Student: What is the target, and where does the binder sit?

Tutor: It is a YokE-like PH domain-containing protein, possibly just one domain of it. The binder, a nanobody, lies along an exposed strand and the loop leading into it.

Student: The target sequence is MGQFRKISSEELFPTEQLGPEIEGTVLFPTPNGMSELQGAYIATSERLFMNVDMGERVYERVVGMHEINGVASEEDTLTITFDIGPIKMVNLNIEDLRVFTDFLQSYIK

The starting nanobody is DVQLVESGGGLVQAGGSLRLSCAASGFTFSDYDMYWGRQAPGKGREWVSGINADGDLMAYASSVKGRFTISRDNAKNTLYLQMNNLKPEDTALYYCVKAERNDFLDSLDLSPDDYWGQGTQVTVSS

Modelled complex:
């Protein structure tokens, strides 16, 4: 199982605080239904780093906290809502989910 | 004319780190997707990591997952590659590449139309 990257202090803006990370299964919509891909999210006080392993390639998308319209958790599922729609991660550790959700809610509001 | 000047290569022991830079000129840097390619001795060129024009979407070859981080500074017209936990198999000439296609997904493969710099050598000793 490959390890996703870490964020070093040199990557942070001067006012930015490193927050929690969470790993799980990202539900990726396709024309044939949902694909399940391994992924990891890292939050900071200003940005969300979203990583998804698609086999031959690993993708990373970085968004600002202002681009997040909502965050919700249910059981072991995290839903983050953007203008283009929701993105879900499942099979999450419950304590990690609580910590991650609380952190995001502190900065997107 | 387009110019891409790579720097930051060198000799490093396995497990070490290097940060490559690429100074770009002769085009509007912020309009173009960029990527790093590499070529090991006696092998063909390999796509390593790419980044879209805005700098918010990145992709990595599976062989460098979790070890390499691509970034760009559009204000400084500079592309970067942070390489951590280097392995002997990472030994190669590393090229900064200007992608000519307008779709990031098309920039995830080598293309003969792309503009390649002269490269910077990275050598990782065991």
């Amino acid at each position: 199982m490959g390890q996703f990257r870490k964020i070093s202090s040199e990557e942070l803006f001067p006012t930015e605080q490193l927050g929690p990370e969470i790993e799980g299964t990202v539900l990726f919509p396709t024309p044939n239904g949902m694909s399940e891909l391994q992924g990891a999210y890292i939050a900071t006080s200003e940005r969300l780093f979203m990583n998804v392993d698609m086999g031959e390639r690993v993708y990373e998308r970085v968004v600002g906290m202002h681009e997040i319209n909502g965050v919700a958790s249910e059981e072991d599922t995290l839903t983050i809502t953007f203008d283009i729609g929701p993105i879900k991660m499942v099979n999450l550790n419950i304590e990690d989910l609580r910590v991650f959700t609380d952190f995001l809610q502190s900065y997107i509001k | 004319d387009v110019q891409l000047v790579e720097s930051g290569g060198g000799l490093v022991q396995a497990g070490g780190s290097l940060r490559l830079s690429c100074a770009a000129s002769g085009f509007t840097f912020s309009d173009y997707d960029m990527y790093w390619g590499r070529q090991a001795p006696g092998k063909g060129r390999e796509w390593v990591s790419g980044i879209n024009a805005d700098g918010d979407l990145m992709a990595y070859a599976s062989s460098v997952k979790g070890r390499f981080t691509i970034s760009r500074d559009n204000a400084k017209n500079t592309l970067y590659l942070q390489m951590n936990n280097l392995k002997p198999e990472d030994t190669a000439l590393y090229y900064c590449v200007k992608a000519e296609r307008n779709d990031f997904l098309d920039s995830l493969d080598l293309s003969p139309d792309d503009y390649w710099g002269q490269g910077t050598q990275v050598t990782v000793s065991s």

Tutor: We number each chain sequentially, without an antibody scheme. All structures and outcomes here are computed predictions, plausible but unverified.

Student: Round one changes D to E at position 106 in CDR3, which has no stable target contact. Does the model predict a weaker or stronger association?

Tutor: Stronger. E106 has no stable contact either, so the interface doesn't explain the gain. This becomes the parent sequence, the best so far and the base for further mutations.

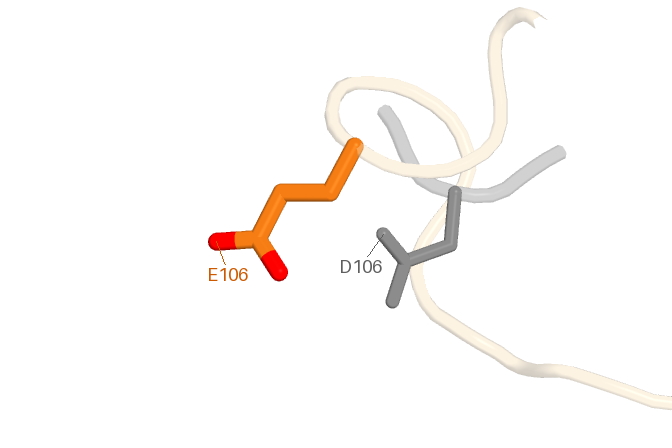
D to E at position 106, with no target residue near enough to draw; close-ups show old side chains gray, new ones orange and target residues blue. The close-ups each come from a single predicted structure, whose polar contacts are dashed; a bond that most other predictions lack is treated as absent in the text.

Student: Consider L to E at position 57 in CDR2, where leucine rests against target R61. Does it raise, lower or preserve predicted binding?

Tutor: Raises it, and we keep it. E57 lies against target Y59 and R61 and hydrogen-bonds to Y59, probably a better match for these polar-tipped neighbors. Binder L105 also gains target F28, although binder D56 loses its salt bridge to R61, and binder A59 and L108 slip off Y59.

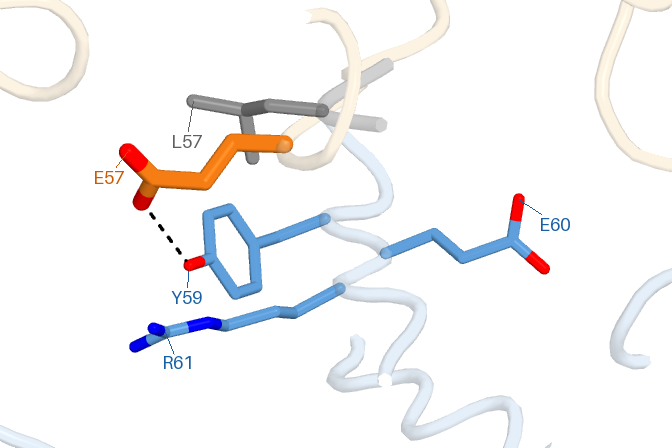
L to E at position 57, beside target Y59, E60 and R61.

Student: Next is L to F at position 105, where leucine touches target F28 and Y59. Is that a predicted downgrade from the parent sequence?

Tutor: Yes, a downgrade. F105 touches target M54 and Y59 but loses F28, and binder L108 stops packing against target R57. The rigid ring may fit this patch less well than leucine.

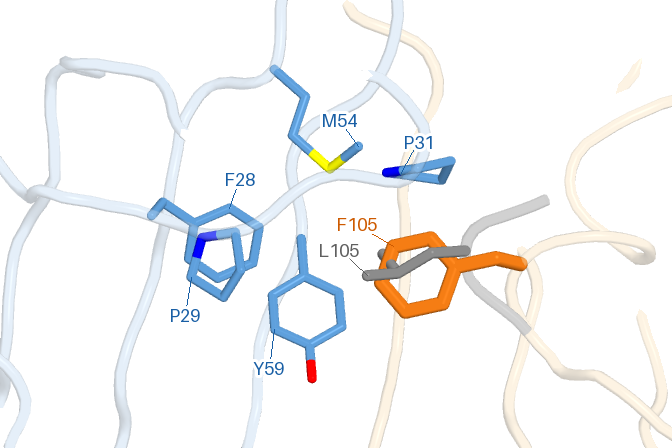
L to F at position 105, with target F28, P31, M54 and Y59.

Student: Now come D to N at position 56, M to K at 58 and N to K at 102. D56 and M58 make backbone hydrogen bonds with target V62 and E60 respectively, M58 also leans on E60, and N102 has no lasting contact. How well is this binder predicted to bind?

Tutor: Probably better than before, and all three carry forward. Both backbone bonds persist, the packing on target E60 goes, and K102 finds no partner. Nothing there explains the gain or singles out one mutation.

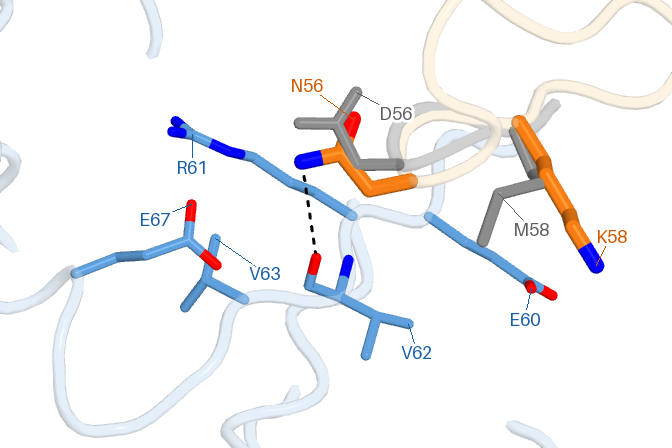
D to N at 56 and M to K at 58, near target E60, R61 and V62.

Student: Does E to N at position 100, which has no steady hold on the target, weaken or strengthen the predicted grip?

Tutor: Neither, it is essentially unchanged, so the parent sequence stays. N100 also lacks contacts, which probably explains the indifference.

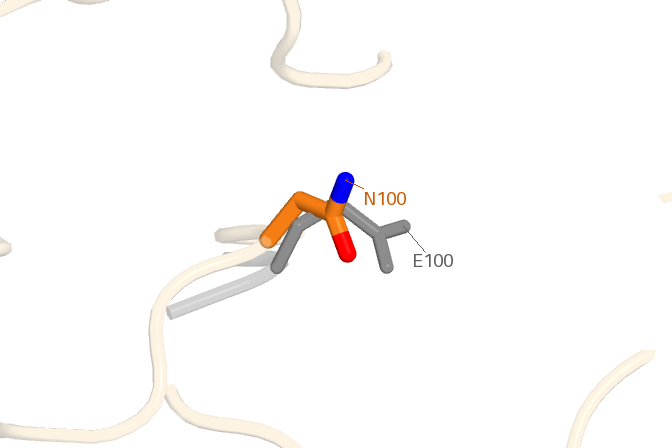
E to N at position 100, with no target residue nearby.

Student: Binder E57 hydrogen-bonds to target Y59 and lies against Y59 and R61. With E to D at position 57, would predicted binding be weaker or stronger?

Tutor: Much weaker, most likely. Yet D57 keeps those contacts and adds a salt bridge with target R61, so they don't explain the drop. Perhaps the shorter side chain reaches its partners only with strain.

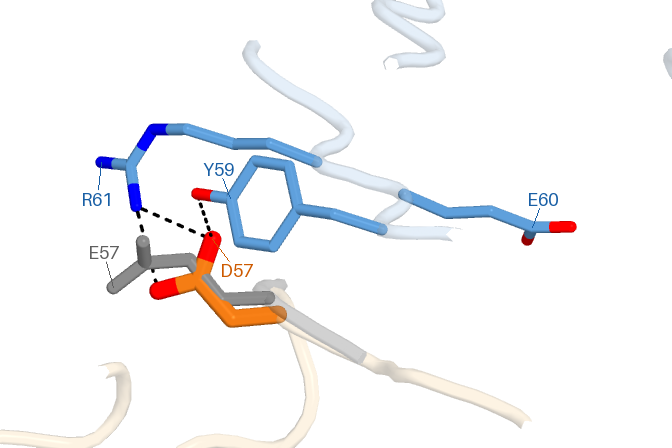
E to D at position 57, beside target Y59 and R61.

Student: Binder A59 only grazes target V58 and Y59. Does A to M at position 59 weaken or strengthen the modelled association?

Tutor: Weakens it greatly. M59 presses against target M54, R57, V58 and Y59, and binder S62 gains a backbone partner in target E56. But three binder contacts disappear: F104 with target Y59, L108 with M54, and D109's salt bridge with R57. The added bulk seems to displace CDR3.

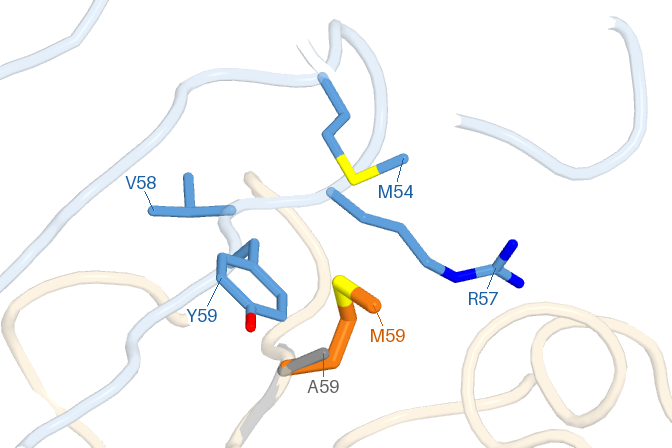
A to M at position 59, among target M54, R57, V58 and Y59.

Student: Consider E to K at position 57, E to I at 106 and D to K at 109. E57 engages target Y59 and R61, E106 now touches target P31, and D109 pairs with target R57. What happens to predicted binding?

Tutor: It falls sharply, and the model finds no reliable placement for the binder. Two lysines replace acids beside target arginines, so repulsion is plausible, though the mutations can't be judged separately.

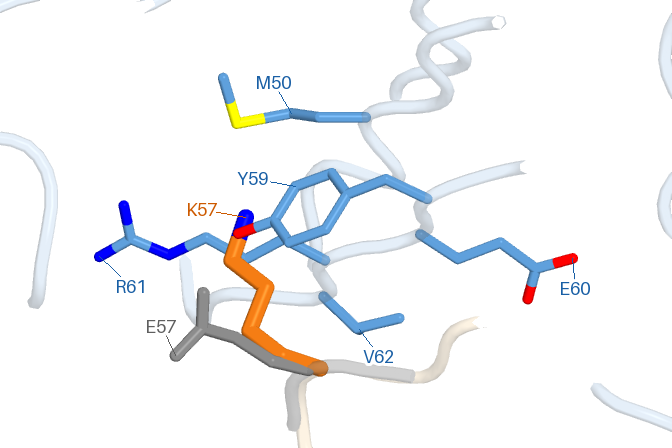
E to K at position 57, laid onto the earlier pose near target Y59, E60 and R61.

Student: Take N to M at position 56, E to N at 57 and K to D at 58. The old residues hydrogen-bond to target V62, Y59 and E60, respectively. Should we expect a downgrade?

Tutor: Yes, a large one, with the binding arrangement too uncertain to read. Losing binder E57 could matter, as could placing an acid near target E60, but neither is isolated here.

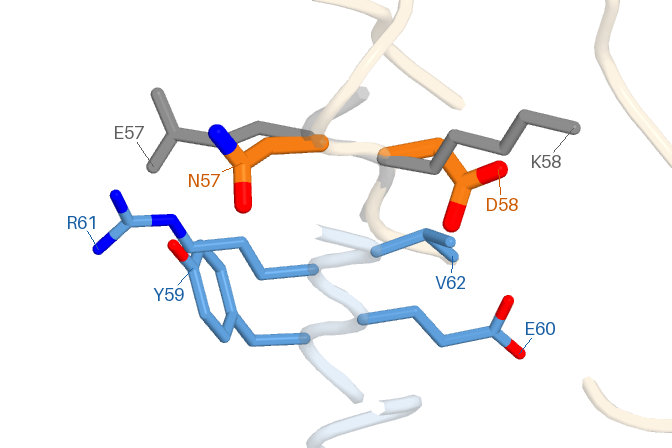
E to N at 57 and K to D at 58, laid onto the earlier pose along target Y59 to V62.

Student: After D to N at position 33 in CDR1, with R to S at 101 and S to N at 111 in CDR3, how well is it expected to bind? None of the old residues consistently touches the target.

Tutor: Probably better than before, making this the parent sequence. The new residues make no steady contacts either. An indirect effect on loop shape is possible, but the cause is unresolved.

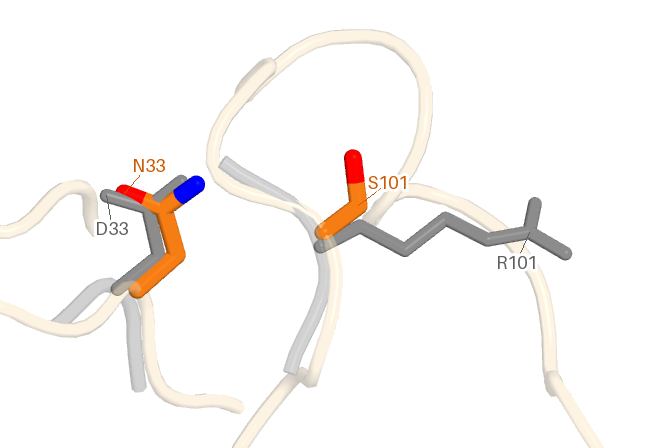
D to N at 33 and R to S at 101, with no target residue in range.

Student: Binder L108 packs against target M54, and its backbone hydrogen-bonds to target R57. Does L to S at position 108 weaken or strengthen the predicted grip?

Tutor: Weakens it substantially. S108 keeps the backbone bond but leaves M54. Binder L105 moves onto M54 and binder S62 gains hydrogen bonds, while binder N56 loses one to target V62. Those gains apparently can't replace leucine's hydrophobic contact.

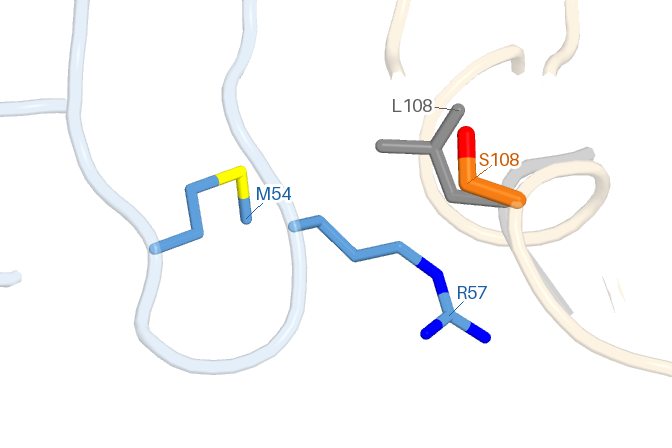
L to S at position 108, beside target M54 and R57.

Student: E to L at position 57 restores the starting residue, replacing the glutamate that hydrogen-bonds to target Y59. Would its predicted binding be weaker or stronger than that of the parent sequence?

Tutor: Far weaker, most likely. Leucine still packs against target Y59 and R61 but cannot make that bond, and binder K65 loses its bond to the backbone of target Q3. Together with the aspartate result, this suggests the position needs both glutamate's reach and its polar tip.

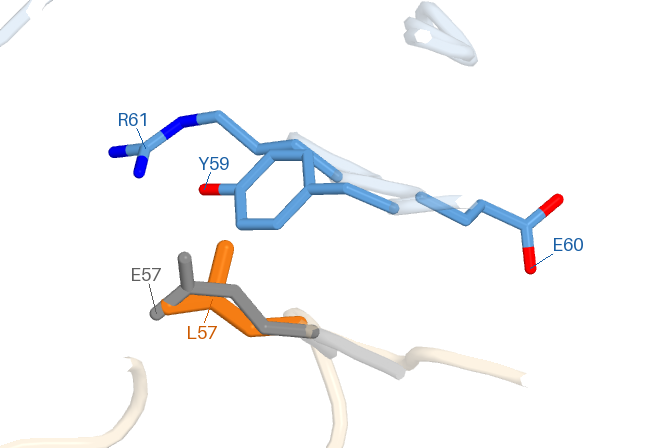
E to L at position 57, beside target Y59 and R61.

Student: Next are N to K at position 56, A to I at 59 and F to N at 104. N56 bonds to target V62's backbone, A59 brushes target V58 and Y59, and F104 rests on Y59. Does the modelled association weaken or strengthen?

Tutor: It weakens greatly, and the binder shifts. K56 gains a salt bridge with target E67, and I59 contacts target R57 and Y59. However, N104 has no stable contact, and binder L105 leaves target F28, P31 and Y59. Bulk at 59 may again disturb CDR3, though losing the ring at 104 could too.

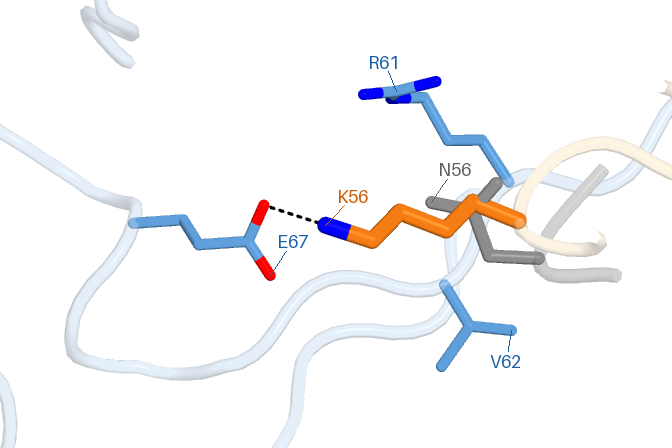
N to K at position 56, near target R61, V62 and E67.

Student: Consider F to L at position 104, L to D at 105 and D to E at 109. F104 touches target Y59, L105 covers target F28, P31 and Y59, and D109 pairs with target R57. Is predicted binding raised, lowered or preserved?

Tutor: Lowered a great deal. L104 and D105 lose hold of the target, and E109 scarcely meets R57. Binder E57 gains a salt bridge with target R61, but binder K58 approaches the like-charged target R5. Losing CDR3's hydrophobic packing probably contributes, though the blame can't be divided.

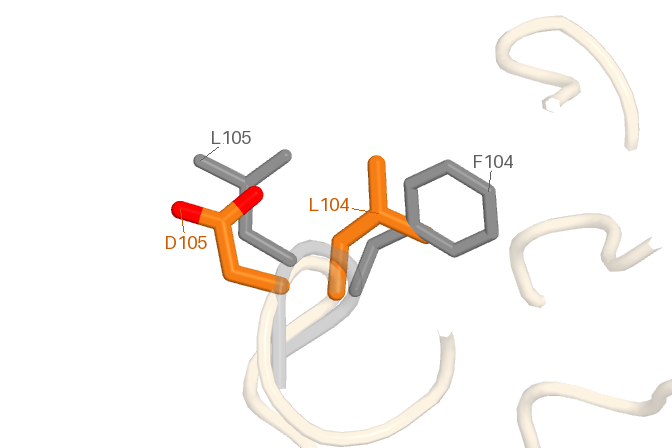
F to L at 104 and L to D at 105, with the old binder laid onto the new pose and no target residue nearby.

Student: What about N to G at position 56, E to F at 57 and E to P at 106? N56 bonds to target V62, E57 to target Y59, and E106 just skims target P31. Is this a predicted downgrade?

Tutor: Yes, a severe one, with no dependable pose. Phenylalanine lacks glutamate's polar tip, and glycine and proline may alter the loops, but any of them could be responsible.

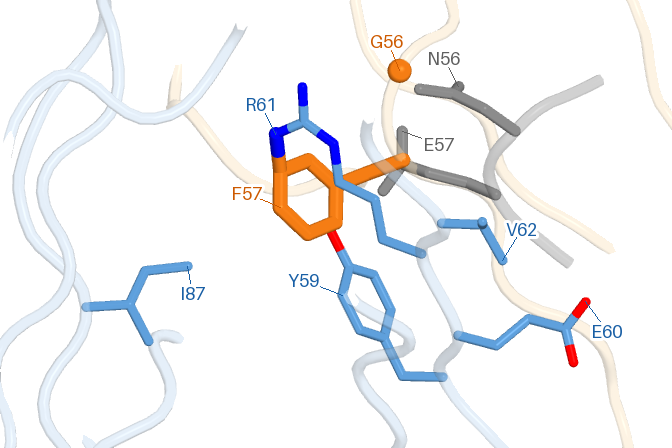
N to G at 56 and E to F at 57, near target Y59, R61 and V62.

Student: After L to R at position 108, replacing the leucine against target M54, how well is this binder predicted to bind?

Tutor: Probably much less well. R108 keeps the backbone bond to target R57 but loses M54, and binder L105 leaves target P31. As with serine, binder S62 gains hydrogen bonds and N56 loses one. Both results suggest that M54 needs a hydrophobic partner here.

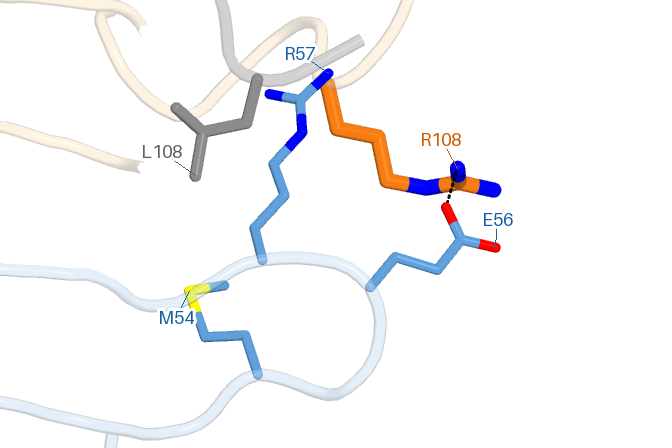
L to R at position 108, near target M54, E56 and R57.

Student: Which design is best overall?

Tutor: The one from round ten, which also carries the mutations of rounds one, two and four. It is predicted to bind far better than the start, with a confidently modelled interface.

Its sequence is DVQLVESGGGLVQAGGSLRLSCAASGFTFSDYNMYWGRQAPGKGREWVSGINADGNEKAYASSVKGRFTISRDNAKNTLYLQMNNLKPEDTALYYCVKAESKDFLESLDLNPDDYWGQGTQVTVSS

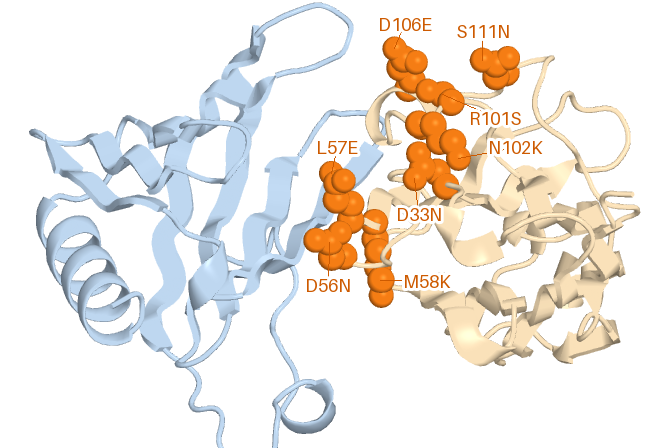
The final complex, with the target pale blue, the binder pale orange and side chains that differ from the start as orange spheres.

Student: So what does this target want from a binder?

Tutor: The predictions favor backbone pairing, with binder positions 56, 58, 60 and 62 meeting target V62, E60, V58 and E56. Beside that, they favor glutamate at binder 57 for target Y59 and R61, and a small alanine at 59.

In CDR3 they favor leucine at 105 against target F28, P31 and Y59, and leucine at 108 against target M54. F104 on target Y59 and D109 paired with target R57 also look worth keeping, though neither is changed alone. Framework W47 and K65 add contacts with target R57 and Q3, respectively.

They disfavor a shorter acid or a hydrophobic residue at binder 57, bulk at 59, phenylalanine at 105 and polar residues at 108. An extra salt bridge or hydrogen bond does not by itself predict tighter binding, especially when CDR3 packing is lost.